Designing a minibinder against guanylate kinase

The surface that this binder covers on guanylate kinase from a Poribacteria bacterium runs from tyrosine-rich strands and loops across to helices bearing charged side chains. The binder has 70 residues arranged in three helices. Nothing here has been made or tested in a laboratory, so all structures and binding effects are predictions.

Target sequence: MLIVITGPSGVGKTTIIKSLLRLNPNFKYSVSLTTRQPRHNEKHGIDYHFISEEEFKDKIAKDEFAEWSEVYGKYYGRLKKDLDDSASDVVVGIDVQGALKLKKTHPQGVFIFILPKSEKALEMQLRGRGTENESSLKTRLDSAIHELNKADEFDYKVINDEVNEAVKKIMCIIVAEKCRVRKCV

Starting binder sequence: QSEAAKEIQELMDEFEDAYGHFNDDAQDIVDELYRLVREHEGDLSEEELREFRAEIDEYERMVVERALAQ

Each candidate is compared with the parent sequence, the best design so far. Changed residues belong to the binder, and the residues they touch belong to the target.

Q: Asp13, in the first helix, grazes the target's Arg39. Does Asp13 to Glu make the binder less effective?

A: No, it is predicted to be about equally effective, and the parent sequence stays. Glu13 forms a salt bridge and a backbone hydrogen bond with Arg39, but this extra pairing apparently adds little.

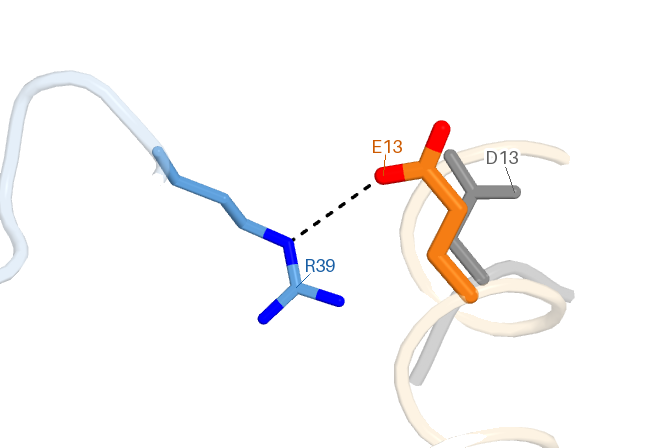
Asp13 to Glu beside Arg39, with the old side chain gray, the new one orange and the target blue. In every panel, a dashed line is a polar contact in that particular model; the description keeps to bonds found in a majority of the models.

Q: Leu68, in the third helix, rests against the target's Ser143 and His146, while nearby Gln70 brushes Gln97, His146 and Lys150. What is the verdict on Leu68 to Phe with Gln70 to Glu?

A: Indifferent: predicted binding hardly moves, and neither change is kept. Phe68 adds contact with Asp142, while Glu70 remains peripheral. There seems to be room for a ring here, without an evident reward.

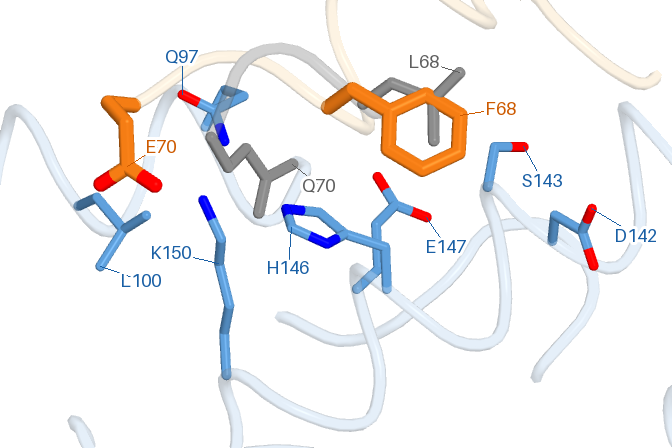
Leu68 to Phe and Gln70 to Glu near the target's Gln97, Asp142, Ser143, His146 and Lys150.

Q: Tyr19 leans on the target's Val71, Asp25 hydrogen-bonds to Thr14, Tyr34 has no lasting contact, and Leu68 meets Ser143 and His146. Judge Tyr19 to Ile, Asp25 to Asn, Tyr34 to His and Leu68 to Val together: does binding drop?

A: Yes, predicted binding drops, so the candidate is discarded. The complex cannot be modelled reliably. Smaller side chains at 19 and 68 may weaken packing, but the four effects cannot be separated.

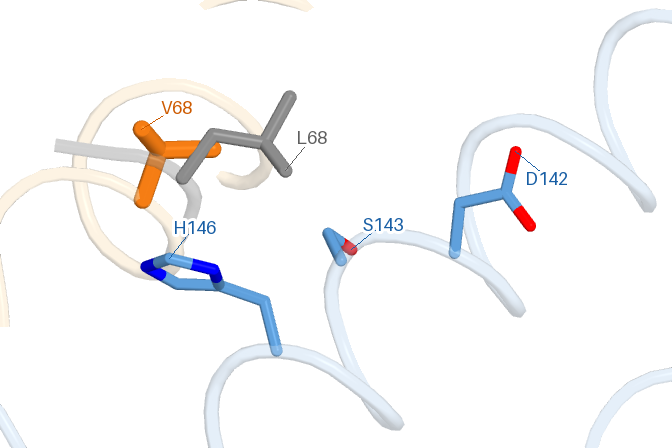
Leu68 to Val, overlaid on the parent's pose, near the target's Asp142, Ser143 and His146.

Q: Gln27, in the second helix, touches the target's Ser9 and hydrogen-bonds to Arg140, and Ala67 lies against Ser143 and Glu147. Is binding lost with Gln27 to Val and Ala67 to Glu, plus Tyr19 to Ser and Leu68 to Tyr at the Val71 and His146 contacts?

A: Yes, predicted binding declines sharply, and the parent sequence stands. No dependable pose emerges. Glu67 could crowd the target and repel its Glu147, while Ser19 offers Val71 little nonpolar surface.

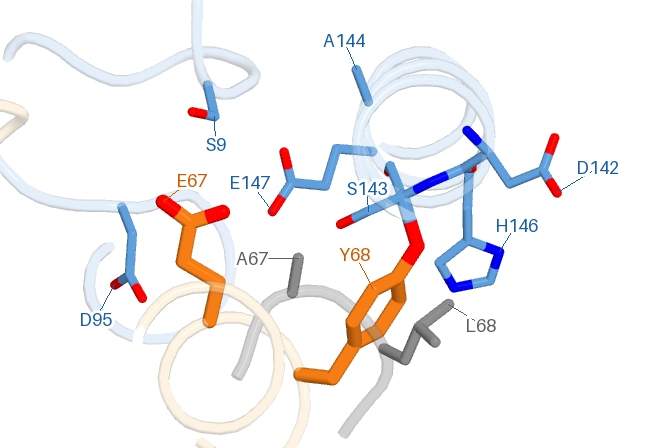
Leu68 to Tyr and Ala67 to Glu near the target's Asp142, Ser143, His146 and Glu147.

Q: Met62, in the third helix, packs against the target's Tyr72. How should Met62 to Tyr rank against the parent sequence?

A: Below it in predicted binding, so methionine stays. The binder's placement becomes uncertain. A flexible methionine can mold itself to an aromatic face, whereas a bulky, rigid ring probably fits this space poorly.

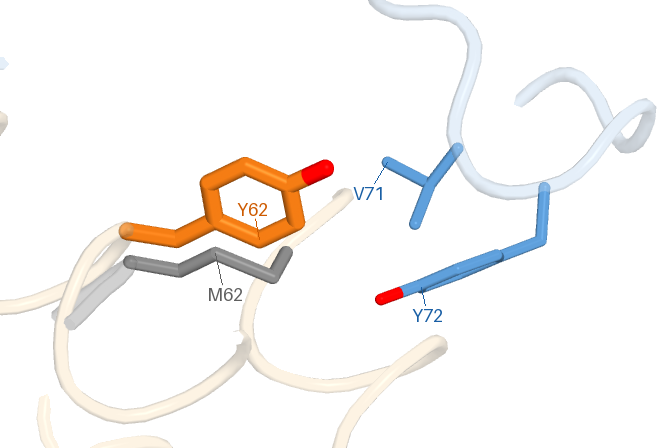
Met62 to Tyr beside the target's Val71 and Tyr72.

Q: Phe22, in the loop after the first helix, nestles among the target's Glu67, Ser69, Ile94, Asp95, Gly98 and Lys101, with a backbone hydrogen bond to Asp95. Which direction does binding move with Phe22 to Glu?

A: Steeply downward in the prediction, and the change is rejected. No convincing pose remains. Glutamate likely leaves the ring's pocket poorly filled while bringing negative charge close to Glu67 and Asp95.

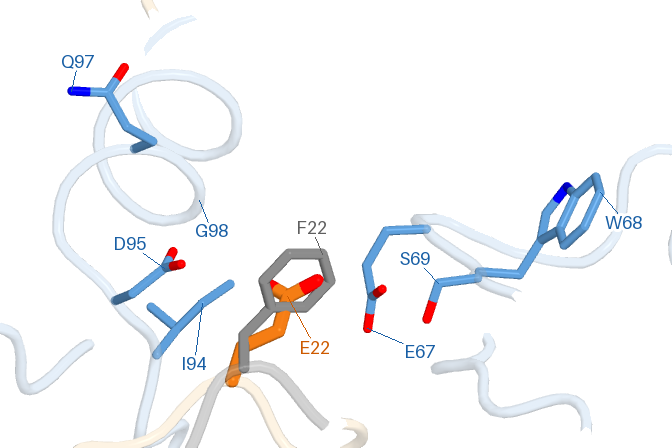
Phe22 to Glu among the target's Glu67, Ser69, Ile94, Asp95 and Gly98.

Q: Glu16 touches the target's Val71 and Tyr72, Tyr19 touches Val71, Arg66 pairs with Asp95 and lies along Gln97, and Leu68 meets Ser143 and His146. Do Glu16 to Leu, Tyr19 to Ala, Arg66 to Asp and Leu68 to Gln make the binder less effective?

A: Yes, far less effective by prediction, and none is kept. The new contacts cannot be read with confidence. Asp66 would turn attraction to Asp95 into repulsion, although lost packing could also contribute.

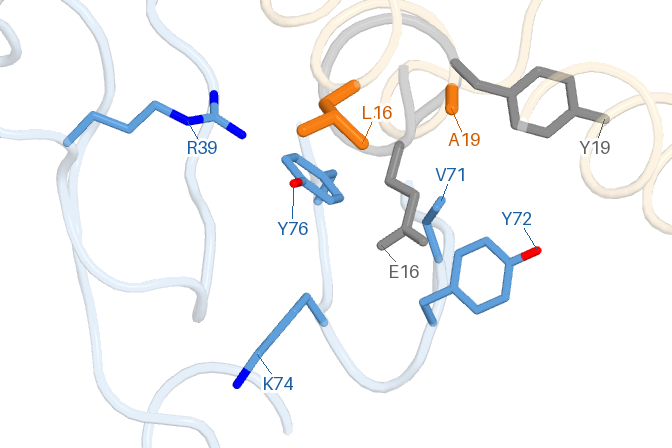
Glu16 to Leu and Tyr19 to Ala near the target's Val71, Tyr72 and Lys74.

Q: Loop residue Asp24 touches the target's Ser9 and pairs with Lys13, while Glu60 bonds to Ser136 and Arg140. What is the verdict on Asp24 to Met and Glu60 to Asp, with Glu16 to Leu beside Val71 and Tyr72 and Gln70 to Leu near Lys150?

A: Indifferent: no real change is predicted, and the parent sequence stays. Met24 packs against Lys13, Thr14, Ile17 and Gly93, and Leu70 against Val96, Gln97, Glu147 and Lys150. Leu16 keeps only Tyr72, and Asp60 only Arg140. The added packing may offset lost polar bonds, which include hydrogen bonds from the binder's Gln27 and Glu55.

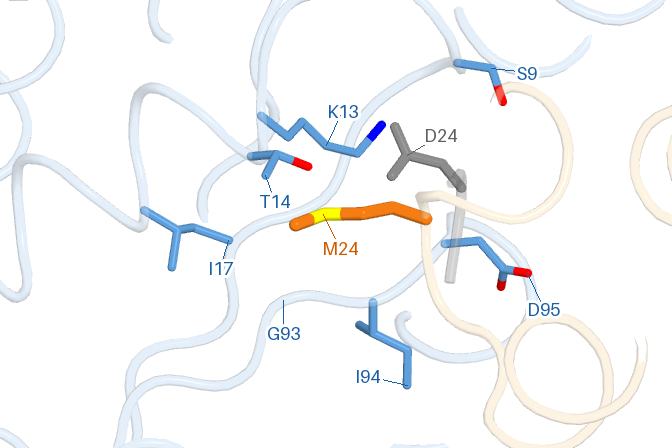
Asp24 to Met near the target's Lys13, Thr14, Ile17 and Gly93.

Q: Tyr34 has no settled partner, while Arg66 forms a salt bridge with the target's Asp95. Judge Tyr34 to Ser with Arg66 to Ile: does binding drop?

A: Yes, predicted binding drops heavily, and the candidate is set aside with no reliable pose. Both replacements of Arg66 remove its positive charge, suggesting that the bridge matters, though neither comes alone.

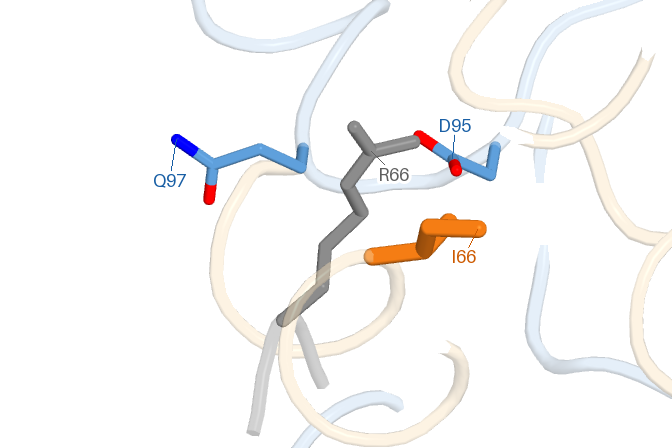
Arg66 to Ile, overlaid on the parent's pose, beside the target's Asp95 and Gln97.

Q: Leu68 sits against the target's Ser143 and His146. Is binding lost with Leu68 to Tyr alone?

A: No, predicted binding is preserved, and the parent sequence keeps leucine. Tyr68 retains the packing and hydrogen-bonds to the backbone of Asp142 and Ser143, while the binder's Gln27 loses its bond to Arg140. Tyrosine alone therefore cannot explain the earlier decline that included it.

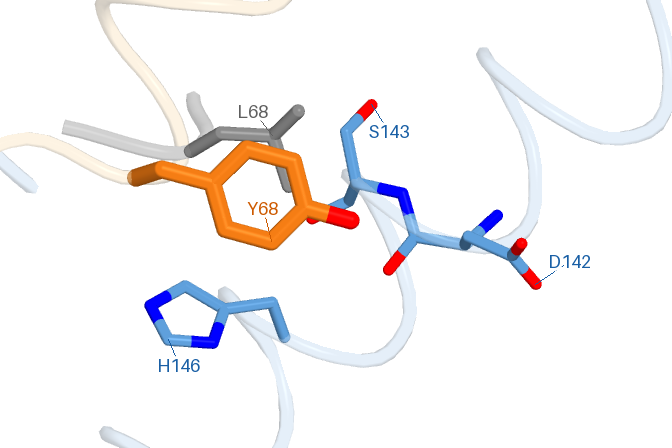
Leu68 to Tyr beside the target's Asp142, Ser143 and His146.

Q: Val64 rests on the target's Thr139, and Tyr34 has no regular contact. How should Tyr34 to Lys with Val64 to Lys rank?

A: Below the parent sequence in predicted binding, so both are dropped. The pose is uncertain. Lys64 would place a long, positive side chain near the target's Arg140, a plausible but unisolated cause.

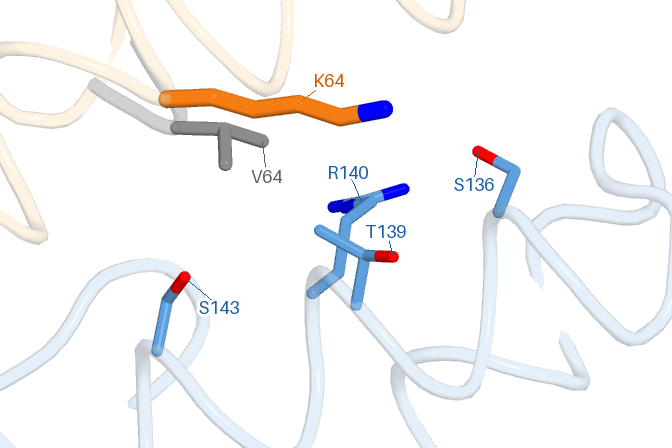
Val64 to Lys near the target's Ser136, Thr139, Arg140 and Ser143.

Q: Gln27 touches the target's Ser9 and hydrogen-bonds to Arg140, and Glu55 hydrogen-bonds to Tyr72. Which direction does binding move with Gln27 to Met and Glu55 to Gln?

A: Upward in the prediction, and this candidate becomes the parent sequence. Met27 packs against Arg140 and Gln55 keeps the Tyr72 bond, though the binder's Asp24 leaves Ser9. Methionine may suit the nonpolar stretch of arginine's side chain, but removing Glu55's charge could also help.

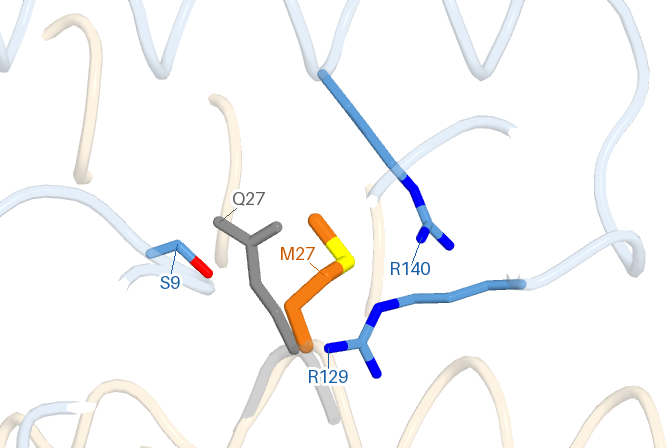
Gln27 to Met near the target's Ser9, Arg129 and Arg140.

Q: Glu14 skims the target's Arg39, and Asp17 bonds to Arg36, Arg39 and Tyr76. Glu60 bonds to Ser136 and Arg140, and Val64 touches Thr139 and Arg140. Do Glu14 to Gln, Asp17 to Phe, Glu60 to Arg and Val64 to Phe make the binder less effective?

A: Yes, predicted binding is much weaker, and the parent sequence stands. No trustworthy pose is found. Likely contributors are the loss of Asp17's salt bridges and repulsion between Arg60 and the target's Arg140.

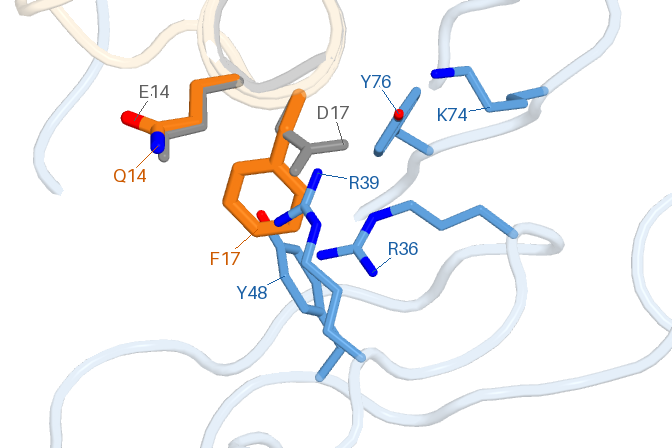
Asp17 to Phe and Glu14 to Gln, overlaid on the parent's pose, near the target's Arg36, Arg39 and Tyr76.

Q: Asp13 still only grazes the target's Arg39. What is the verdict on Asp13 to Arg?

A: Indifferent: predicted binding stays level, and the change is not kept. Arg13 makes a backbone hydrogen bond with Arg39 despite their like charges. Since glutamate also ties, charge seems unimportant here.

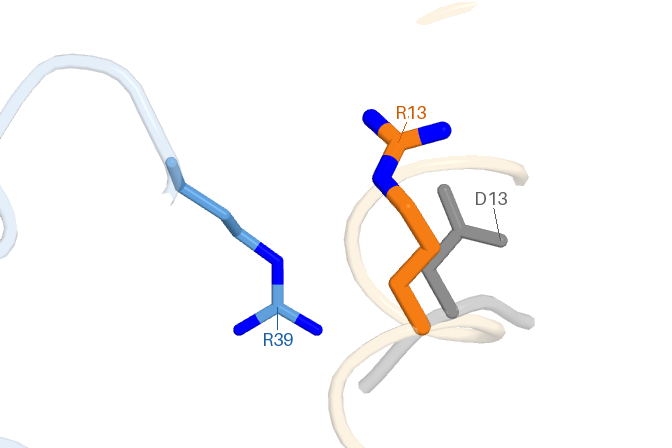
Asp13 to Arg beside the target's Arg39.

Q: Asp24 packs against the target's Lys13 and forms a salt bridge with it. Judge Asp24 to Ser: does binding drop?

A: No, predicted binding climbs, and Ser24 joins the parent sequence. Serine makes no persistent contact, so the contacts do not explain the gain. Perhaps a small, neutral residue is easier to accommodate in this loop.

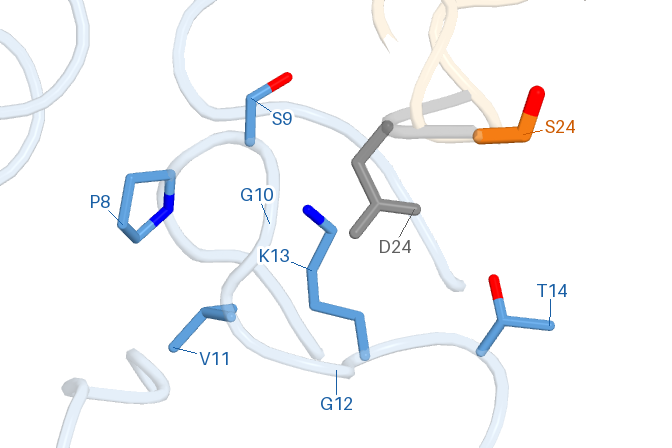
Asp24 to Ser beside the target's Ser9, Lys13 and Thr14.

Q: His21 hydrogen-bonds to the target's Tyr48 and makes a backbone bond with Arg78, while Asn23 has no fixed partner. Is binding lost with His21 to Leu and Asn23 to Glu?

A: No, predicted binding gains, and both changes carry forward. Leu21 keeps the backbone bond and packs against Ser32, Tyr48, Tyr76, Gly77 and Arg78, while Glu23 only brushes the target. The binder's Ser24 now touches Lys13, and its Ala69 makes a backbone bond with Lys150. Leucine plausibly suits the tyrosine-lined pocket, though its contribution is not isolated.

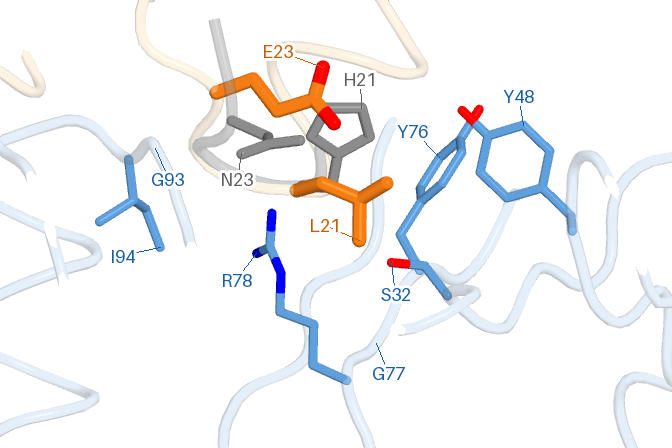
His21 to Leu and Asn23 to Glu near the target's Ser32, Tyr48, Tyr76 and Arg78.

Q: Asp28 pairs with the target's Arg129, while Asp13, Asp25 and Tyr34 lightly touch Arg39, Thr14 and Glu132, respectively. How should Asp13 to Gly, Asp25 to Asn, Asp28 to Glu and Tyr34 to Arg rank together?

A: Above the parent sequence in predicted binding, and all four are kept. Glu28 retains the salt bridge and adds a hydrogen bond to Thr14, so its extra reach may help. Gly13 makes a backbone bond with Arg39, Asn25 stays peripheral, Arg34 finds no steady partner, and the binder's Phe22 loses contact with Ile94. No single change can claim the gain.

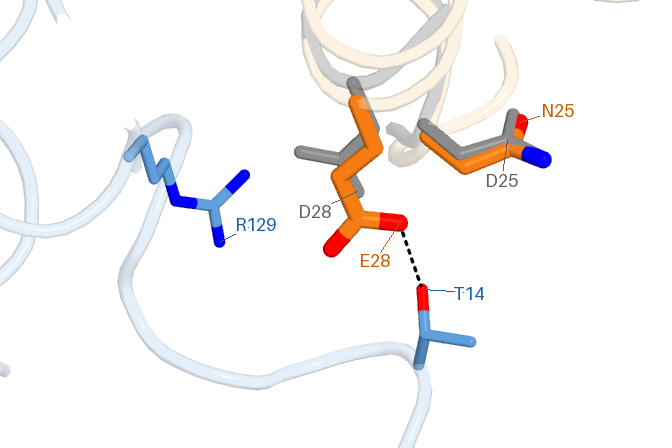
Asp28 to Glu and Asp25 to Asn near the target's Thr14 and Arg129.

This candidate is the overall best, with a confidently modelled interface and far better predicted binding than the starting design.

Final binder sequence: QSEAAKEIQELMGEFEDAYGLFESNAMEIVDELRRLVREHEGDLSEEELREFRAQIDEYERMVVERALAQ

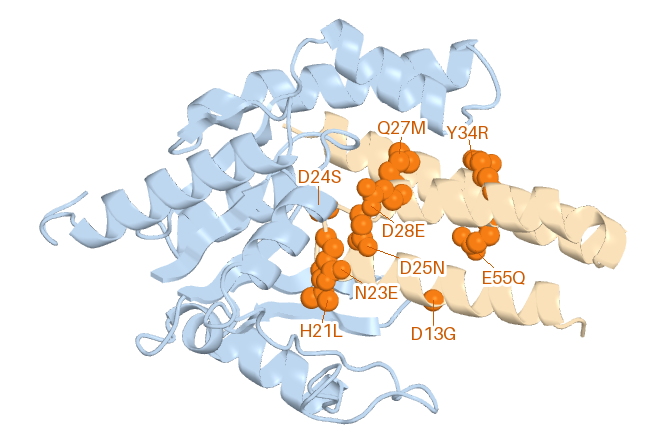
The final complex, with the target pale blue, the binder pale orange and side chains that differ from the start as orange spheres.

The predictions favor nonpolar packing supported by matched charges. On the binder, keep Phe22 in the pocket by the target's Asp95 and Gly98, and flexible Met62 against Tyr72; single changes support both. Evidence from combined changes favors Leu21 among Tyr48 and Tyr76, Met27 against Arg140, Tyr19 on Val71, and compact Val64 and Ala67 against the helix bearing Thr139 and Ser143.

The modelled interface pairs acidic binder residues at 17, 28 and 31 with the target's Arg36, Arg39, Arg129 and Arg140, and the binder's Arg66 with Asp95. Binder position 24 does better with small, neutral serine than with aspartate, while 13 tolerates either charge and 68 accepts leucine or an aromatic ring.

The predictions argue against an acid at binder position 22 or a tyrosine at 62 and, less directly, against acids at 66 and 67, positive charges at 60 and 64, or removing Asp17. An added salt bridge or hydrogen bond does not by itself ensure better predicted binding.